The starting design is an 80-residue minibinder against a PqqD family protein from Thermoprotei.

Target sequence: MSEEHTADTGAKSRYEEIRALKPLRQGTFLGEEGEKFYVAKSEEEVYELSPLAYYIWLLCDGEHTVEDVANTISSEVNMPLEDIVEPLVEVLESLHGAQLVVY

Starting design: QNKKFKFRIITIESYGQKLFFKKLFFRLYEEKGGENASEKDMKEILKRLKETYLKIKKKASSVKDPYSEEYLKALREMRQ

A model of the two together, with the target as the first chain:
Amino acid sequence: MSEEHTADTGAKSRYEEIRALKPLRQGTFLGEEGEKFYVAKSEEEVYELSPLAYYIWLLCDGEHTVEDVANTISSEVNMPLEDIVEPLVEVLESLHGAQLVVY
Amino acid sequence: QNKKFKFRIITIESYGQKLFFKKLFFRLYEEKGGENASEKDMKEILKRLKETYLKIKKKASSVKDPYSEEYLKALREMRQ
Repeated sequence: MSEEHTADTGAKSRYEEIRALKPLRQGTFLGEEGEKFYVAKSEEEVYELSPLAYYIWLLCDGEHTVEDVANTISSEVNMPLEDIVEPLVEVLESLHGAQLVVY
Repeated sequence: QNKKFKFRIITIESYGQKLFFKKLFFRLYEEKGGENASEKDMKEILKRLKETYLKIKKKASSVKDPYSEEYLKALREMRQ
């Protein structure tokens, strides 16, 4: 009787909730320094992103669904989609929590 | 135009990237036979991880922004 709990437990469940949404990036790219990428939300708030987080942010153009983003990454790096969705959700939720993407 | 910036740097956690490369590693490791992987296989896995990182970084590189030189200079100074 515990099978319903899997839908509520983390990145895979969250992926199913958001997979059809089209995240739209916020902010302005400033530049790359020291293996990090910098995005300004204002002249006072600058966010430091890893290469993967920034790449995902770029793909969040309001025209790709979350599933489209996952498929793009899967194809680009030759990894099955099932290995991509959890890292992708972690990145998207971090970006969303910082208001660098909106769903 | 203001040439003086006051800003704070907020780091987006890299856990998603760590998890991504962890999953790639274990996928490649299983493809090589897991515990039966040779030293050459392990070197090949590490090469593939590096190539994937560089590919992502290349996809992530880079658009000139009119503010970027002043911001980048300020970032370098803050890090020293």

The binder's strand pairs with the target's backbone from E44 to E48. Helix 1 sets F20 among target L52, I73, V77, M79, I84 and P87, while helix 2 lays I56 and A60 across target F37, P51, L52, Y54 and Y55. Around them, binder lysines and arginines meet acidic target side chains.

All structures and effects here come from prediction, with no binding measured. Each candidate mutates the parent, the best design so far, and positions always refer to the binder.

## Candidate 1

The mutations are I to L at position 12 and D to S at position 65, both in loops. I12 touches target Y47, L49 and L100, and D65 grazes target F29. Computed binding goes up, and both carry forward. L12 trades target L100 for S94 and L95, while S65 meets target F29 and hydrogen-bonds to the L30 backbone. Either could explain the gain.

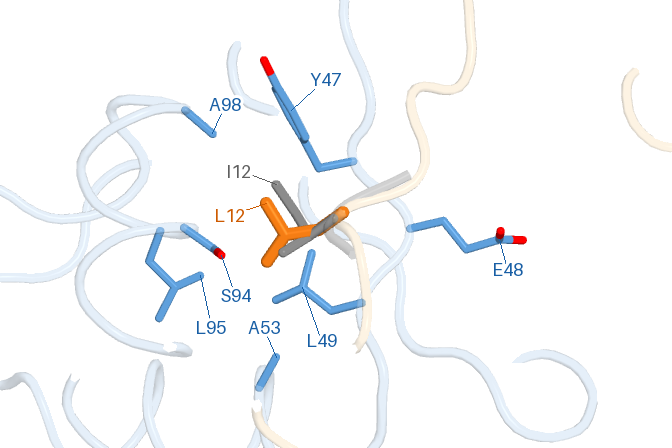
I to L at position 12, with the old side chain gray, the new one orange, and target residues including Y47, L49, S94 and L95 blue. Dashes in these pictures mark polar contacts in a single prediction; the discussion ignores those that don't recur across predictions.

## Candidate 2

Helix 2 takes K to A at position 55 and I to R at position 56. K55 hydrogen-bonds to the backbone of target E76, and I56 covers target P51, L52, Y55 and V77. The predicted effect is strongly negative, so the parent stays. A55 has no lasting contact, and R56 keeps only target Y55 while adding a salt bridge to E76. That charge pair probably cannot repay the lost nonpolar contact, though either mutation may contribute.

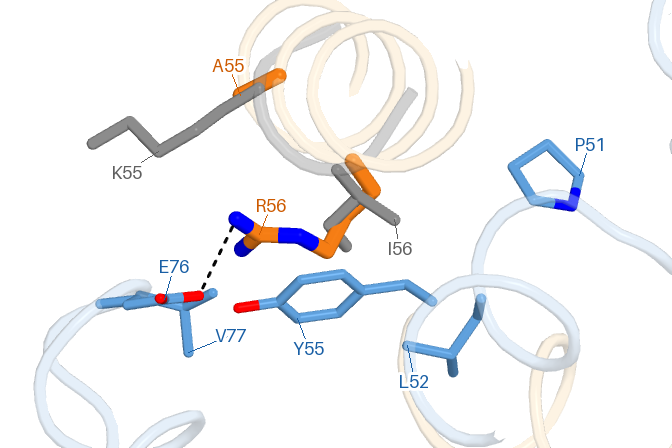
K to A at position 55 and I to R at position 56, near target P51, L52, Y55, E76 and V77.

## Candidate 3

R to M at position 48 comes with Y to I at position 71. R48, in helix 2, hydrogen-bonds to the target backbone at V77 and N78, and Y71, in helix 3, rests on target L30. Computed binding holds about level, and neither is kept. I71 still reaches target L30, while M48 loses the hydrogen bonds, which suggests they are dispensable.

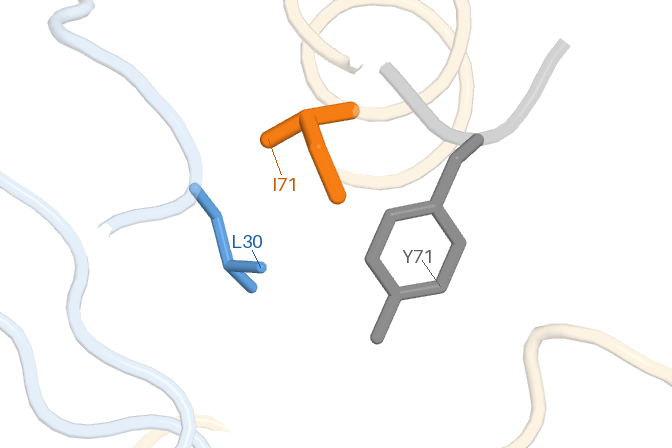
Y to I at position 71 beside target L30, with the old binder overlaid on the new pose.

## Candidate 4

P to E at position 66 replaces a loop residue that brushes target F29. The predicted effect is neutral, and proline stays. E66 finds no steady partner, so it probably faces solvent.

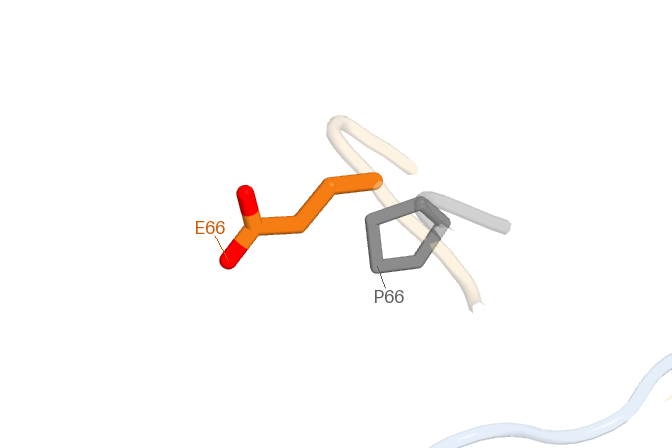
P to E at position 66, with the old binder overlaid on the new pose and no target residue close enough to draw.

## Candidate 5

The strand takes R to K at position 8. R8 pairs with the backbone of target E44 and V46 and forms a salt bridge with E45. With computed binding about the same, the parent stands. K8 loses the bridge but keeps the pairing and still lies against target E45, which may be enough.

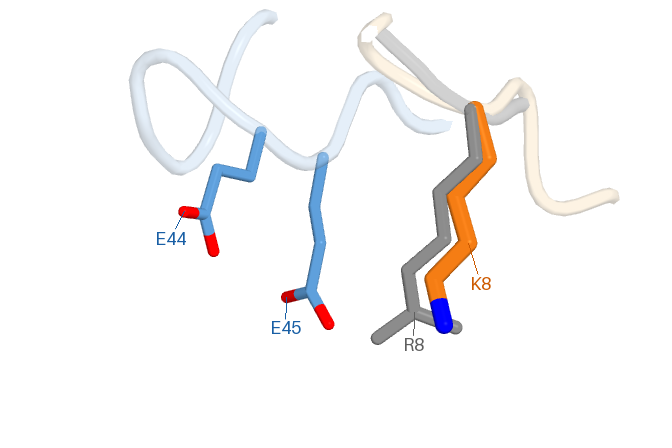
R to K at position 8, beside target E44 and E45.

## Candidate 6

S to T at position 14 alters a loop residue with no regular target contact. Computed binding hardly moves, and serine is retained. T14 only skims target S50, apparently too lightly to matter.

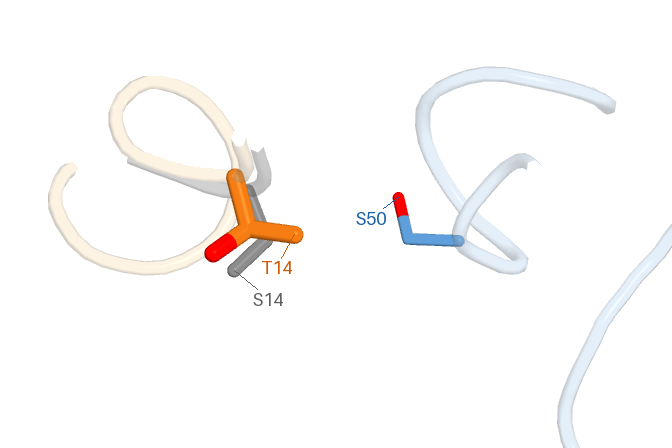
S to T at position 14, near target S50.

## Candidate 7

This candidate combines R to Q at position 8 with L to Q at position 19. R8 bridges to target E45, and L19, in helix 1, leans on target E86 and P87. Computed binding goes down, and both are dropped. Q8 keeps its backbone pairing but leaves target E45, and Q19 touches only target P87. Thinner side-chain contact at either site could be responsible.

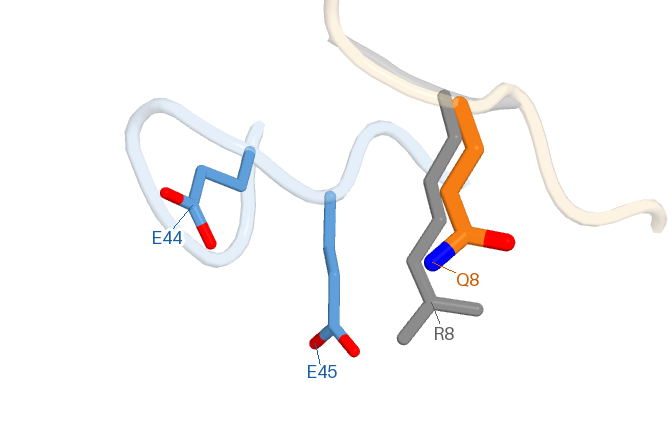
R to Q at position 8, with target E44 and E45.

## Candidate 8

A to L at position 60 enlarges a helix 2 residue seated against target F37 and Y54. The predicted effect is negative, so alanine remains. L60 additionally reaches target P51 and Y55, but binder K55 lets go of target E76, and binder S61 of target E32. The bulkier side chain may prop the helix away from the surface.

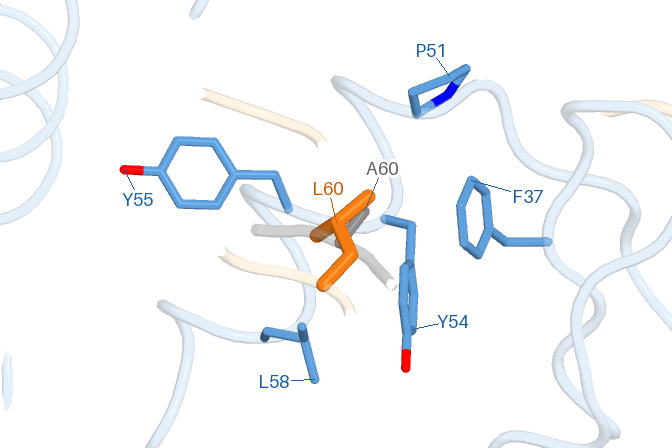
A to L at position 60, among target F37, P51, Y54, Y55 and L58.

## Candidate 9

K to R at position 47 changes a helix 2 residue without a stable target partner. The predicted effect is negligible, and the parent is unchanged. R47 has no partner either. Binder R48 loses its hydrogen bonds to the target, again suggesting that they count for little.

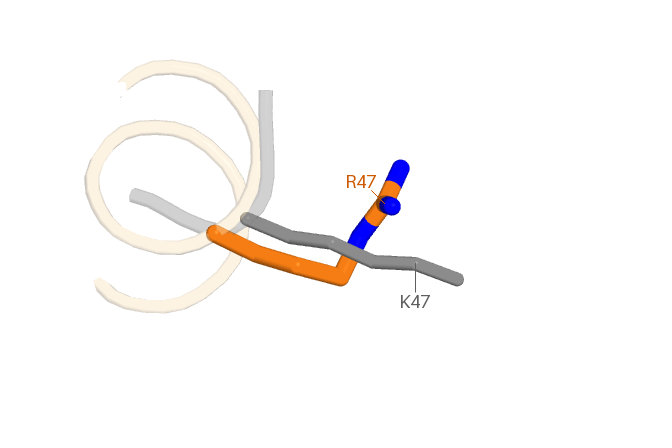
K to R at position 47, with no target residue near enough to show.

## Candidate 10

The mutation is V to I at position 63, where the loop valine touches target F29 and L58. Computed binding is about level, and valine stays. I63 keeps only target L58, so the contact with F29 seems minor.

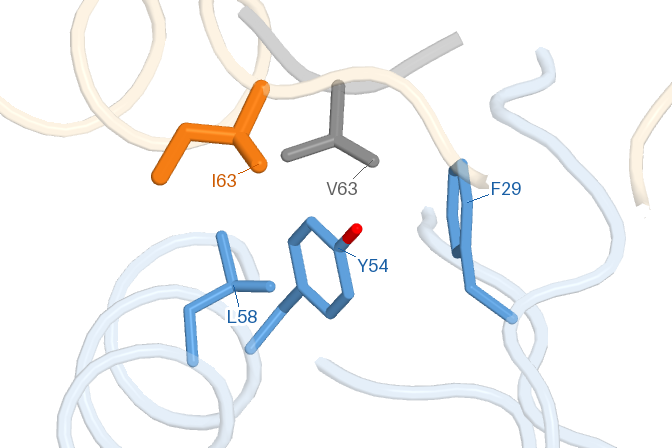
V to I at position 63, near target F29, Y54 and L58.

## Candidate 11

I to L at position 10 falls in the strand. I10 lies against target E45 and Y47 and pairs with the backbone of V46 and E48. No real change in binding is predicted, and isoleucine is kept. L10 makes the same contacts, suggesting that either aliphatic shape fits.

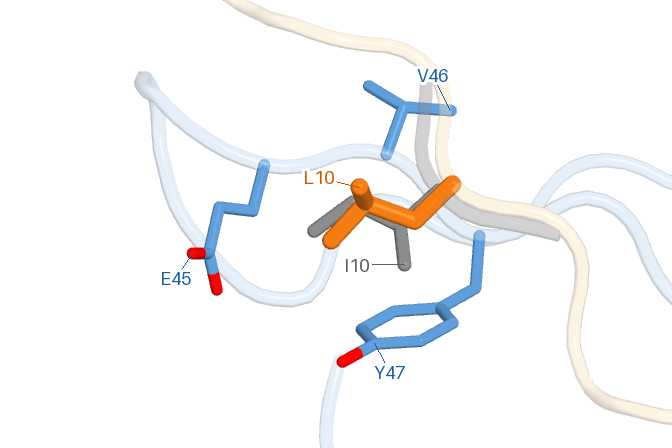
I to L at position 10, alongside target E45, V46 and Y47.

## Candidate 12

I to M at position 56 is paired with R to M at position 79. I56 sits on target P51, L52, Y55 and V77, while R79, in helix 3, hydrogen-bonds to target Y38 and bridges to E48. Computed binding falls, and neither carries forward. M56 retains only target L52, and M79 touches target E33 and Y38 without the polar bonds. A poorer fit at 56 would echo candidate 2, but the mutations are not separated.

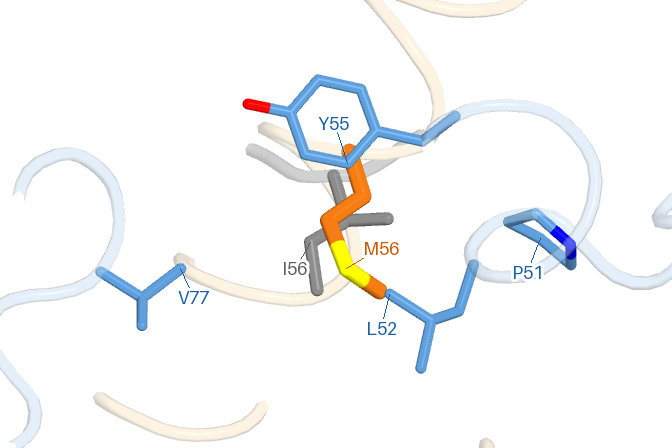
I to M at position 56, with target P51, L52, Y55 and V77.

## Candidate 13

I to K at position 9 puts a charge on a strand residue that touches target Y38. The predicted effect is neutral, leaving the parent in place. K9 also touches target Y38, perhaps because its hydrocarbon stem can stand in for isoleucine.

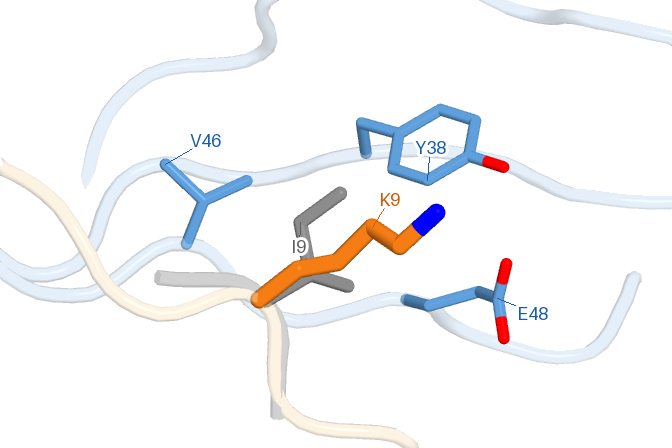
I to K at position 9, near target Y38, V46 and E48.

## Candidate 14

Here L to I at position 12 accompanies K to N at position 58. L12 contacts target Y47, L49, S94 and L95, while K58, in helix 2, has no steady contact. Computed binding is little changed, and neither is adopted. I12 returns to target L100 in place of S94 and L95, and N58 stays free. The site around position 12 appears to accept either isomer.

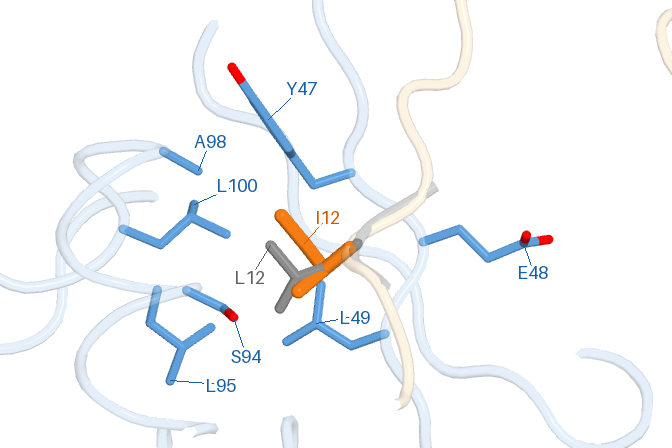
L to I at position 12, among target Y47, L49, S94, L95 and L100.

## Candidate 15

Y to F at position 71 removes the hydroxyl from the helix 3 ring that rests on target L30. The predicted effect is positive, and this becomes the parent. F71 contacts target Y38 and V46 as well as L30. Without a polar group to bury, the ring can probably settle further into this nonpolar patch on the target's strands.

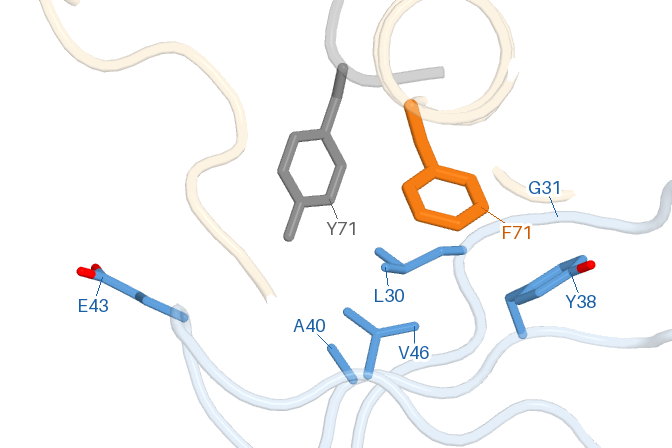
Y to F at position 71, with target L30, Y38 and V46.

## Candidate 16

Helix 3 takes S to E at position 68, where serine makes only glancing contact with target L30 and G31. Computed binding rises, and E68 joins the parent. It forms a main-chain hydrogen bond with target L30 and lies against G31. No salt bridge appears for E68, so the gain may come from better seating of the helix.

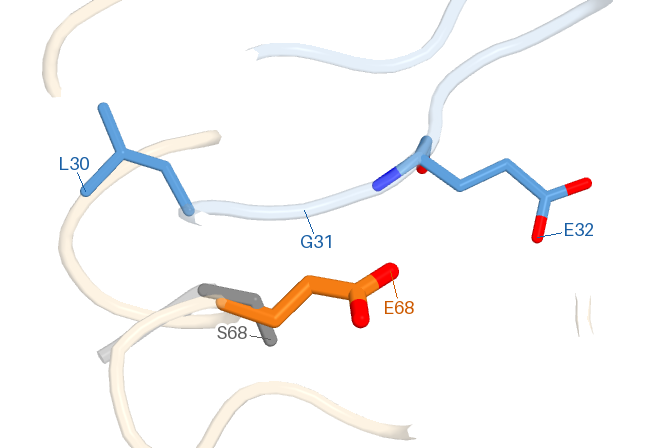
S to E at position 68, beside target L30, G31 and E32.

## Candidate 17

Y to K at position 15 replaces a helix 1 ring lying against target E90. The predicted effect is about nil, and tyrosine stays. K15 touches the same glutamate without forming a salt bridge, which may be why the opposite charge brings no benefit.

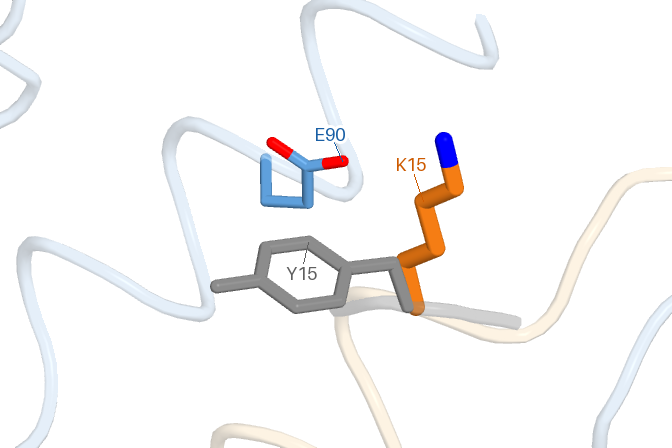
Y to K at position 15, next to target E90.

## Candidate 18

L to I at position 12 now comes alone, with L12 touching target Y47, L49, S94 and L95. Computed binding stays about even, and leucine remains. I12 keeps target Y47 and L49 and picks up L100. This tolerance suggests that candidate 1 owes more to S65, although that mutation is never made alone.

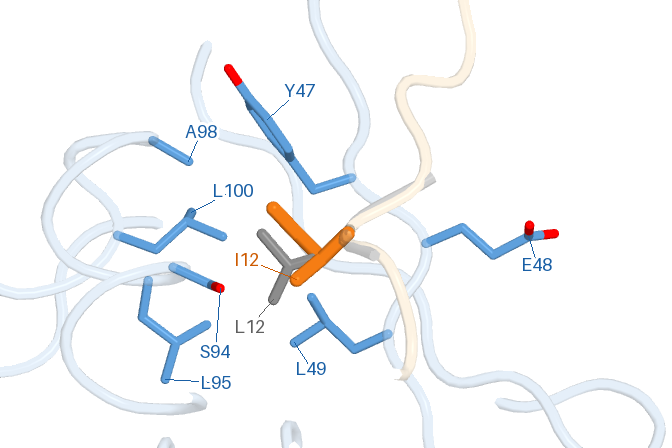
L to I at position 12, near target Y47, L49, S94, L95 and L100.

## Candidate 19

E to D at position 68 shortens the residue that bonds to the backbone of target L30 and touches G31. The predicted effect is negative, so glutamate is kept. D68 preserves the hydrogen bond but loses target G31. Since the charge is the same, shorter reach or aspartate's lower helix propensity is the likely cause.

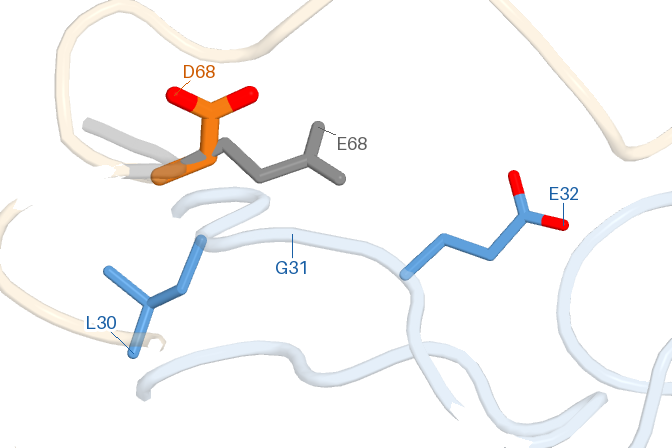
E to D at position 68, beside target L30, G31 and E32.

## The resulting design

Candidate 16 is the best overall, with a confidently modelled interface and computed binding far above the start. It carries I to L at position 12, D to S at position 65, S to E at position 68 and Y to F at position 71.

Final design: QNKKFKFRIITLESYGQKLFFKKLFFRLYEEKGGENASEKDMKEILKRLKETYLKIKKKASSVKSPYEEEFLKALREMRQ

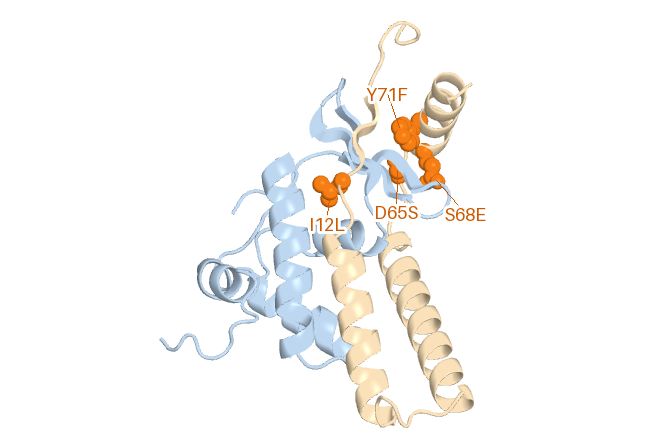
The whole final complex, with the target pale blue, the binder pale orange and side chains that differ from the start as orange spheres.

## What this target wants

The predictions favor a binder that pairs positions 8, 10 and 12 with the target backbone from E44 to E48. Arginine or lysine serves at 8, and isoleucine or leucine at 10 and 12. In helix 1, F20 fills a broad nonpolar site while K23 and R27 meet target E82, D83 and E86, although these binder positions are never varied. Helix 2 fares best with branched, nonpolar I56 and small A60.

The clearest predicted gains lie around target L30 and G31. They favor phenylalanine over tyrosine at 71, glutamate over serine or aspartate at 68, and probably serine at 65. The substitutions tried at peripheral positions 14, 47, 58 and 66 make little difference.

The predictions argue against leucine's bulk at 60 and a shortened side chain at 68. Less certainly, because the mutations come in pairs, they also favor avoiding arginine at 56 with alanine at 55, methionine at 56 and 79, and glutamine at 8 and 19.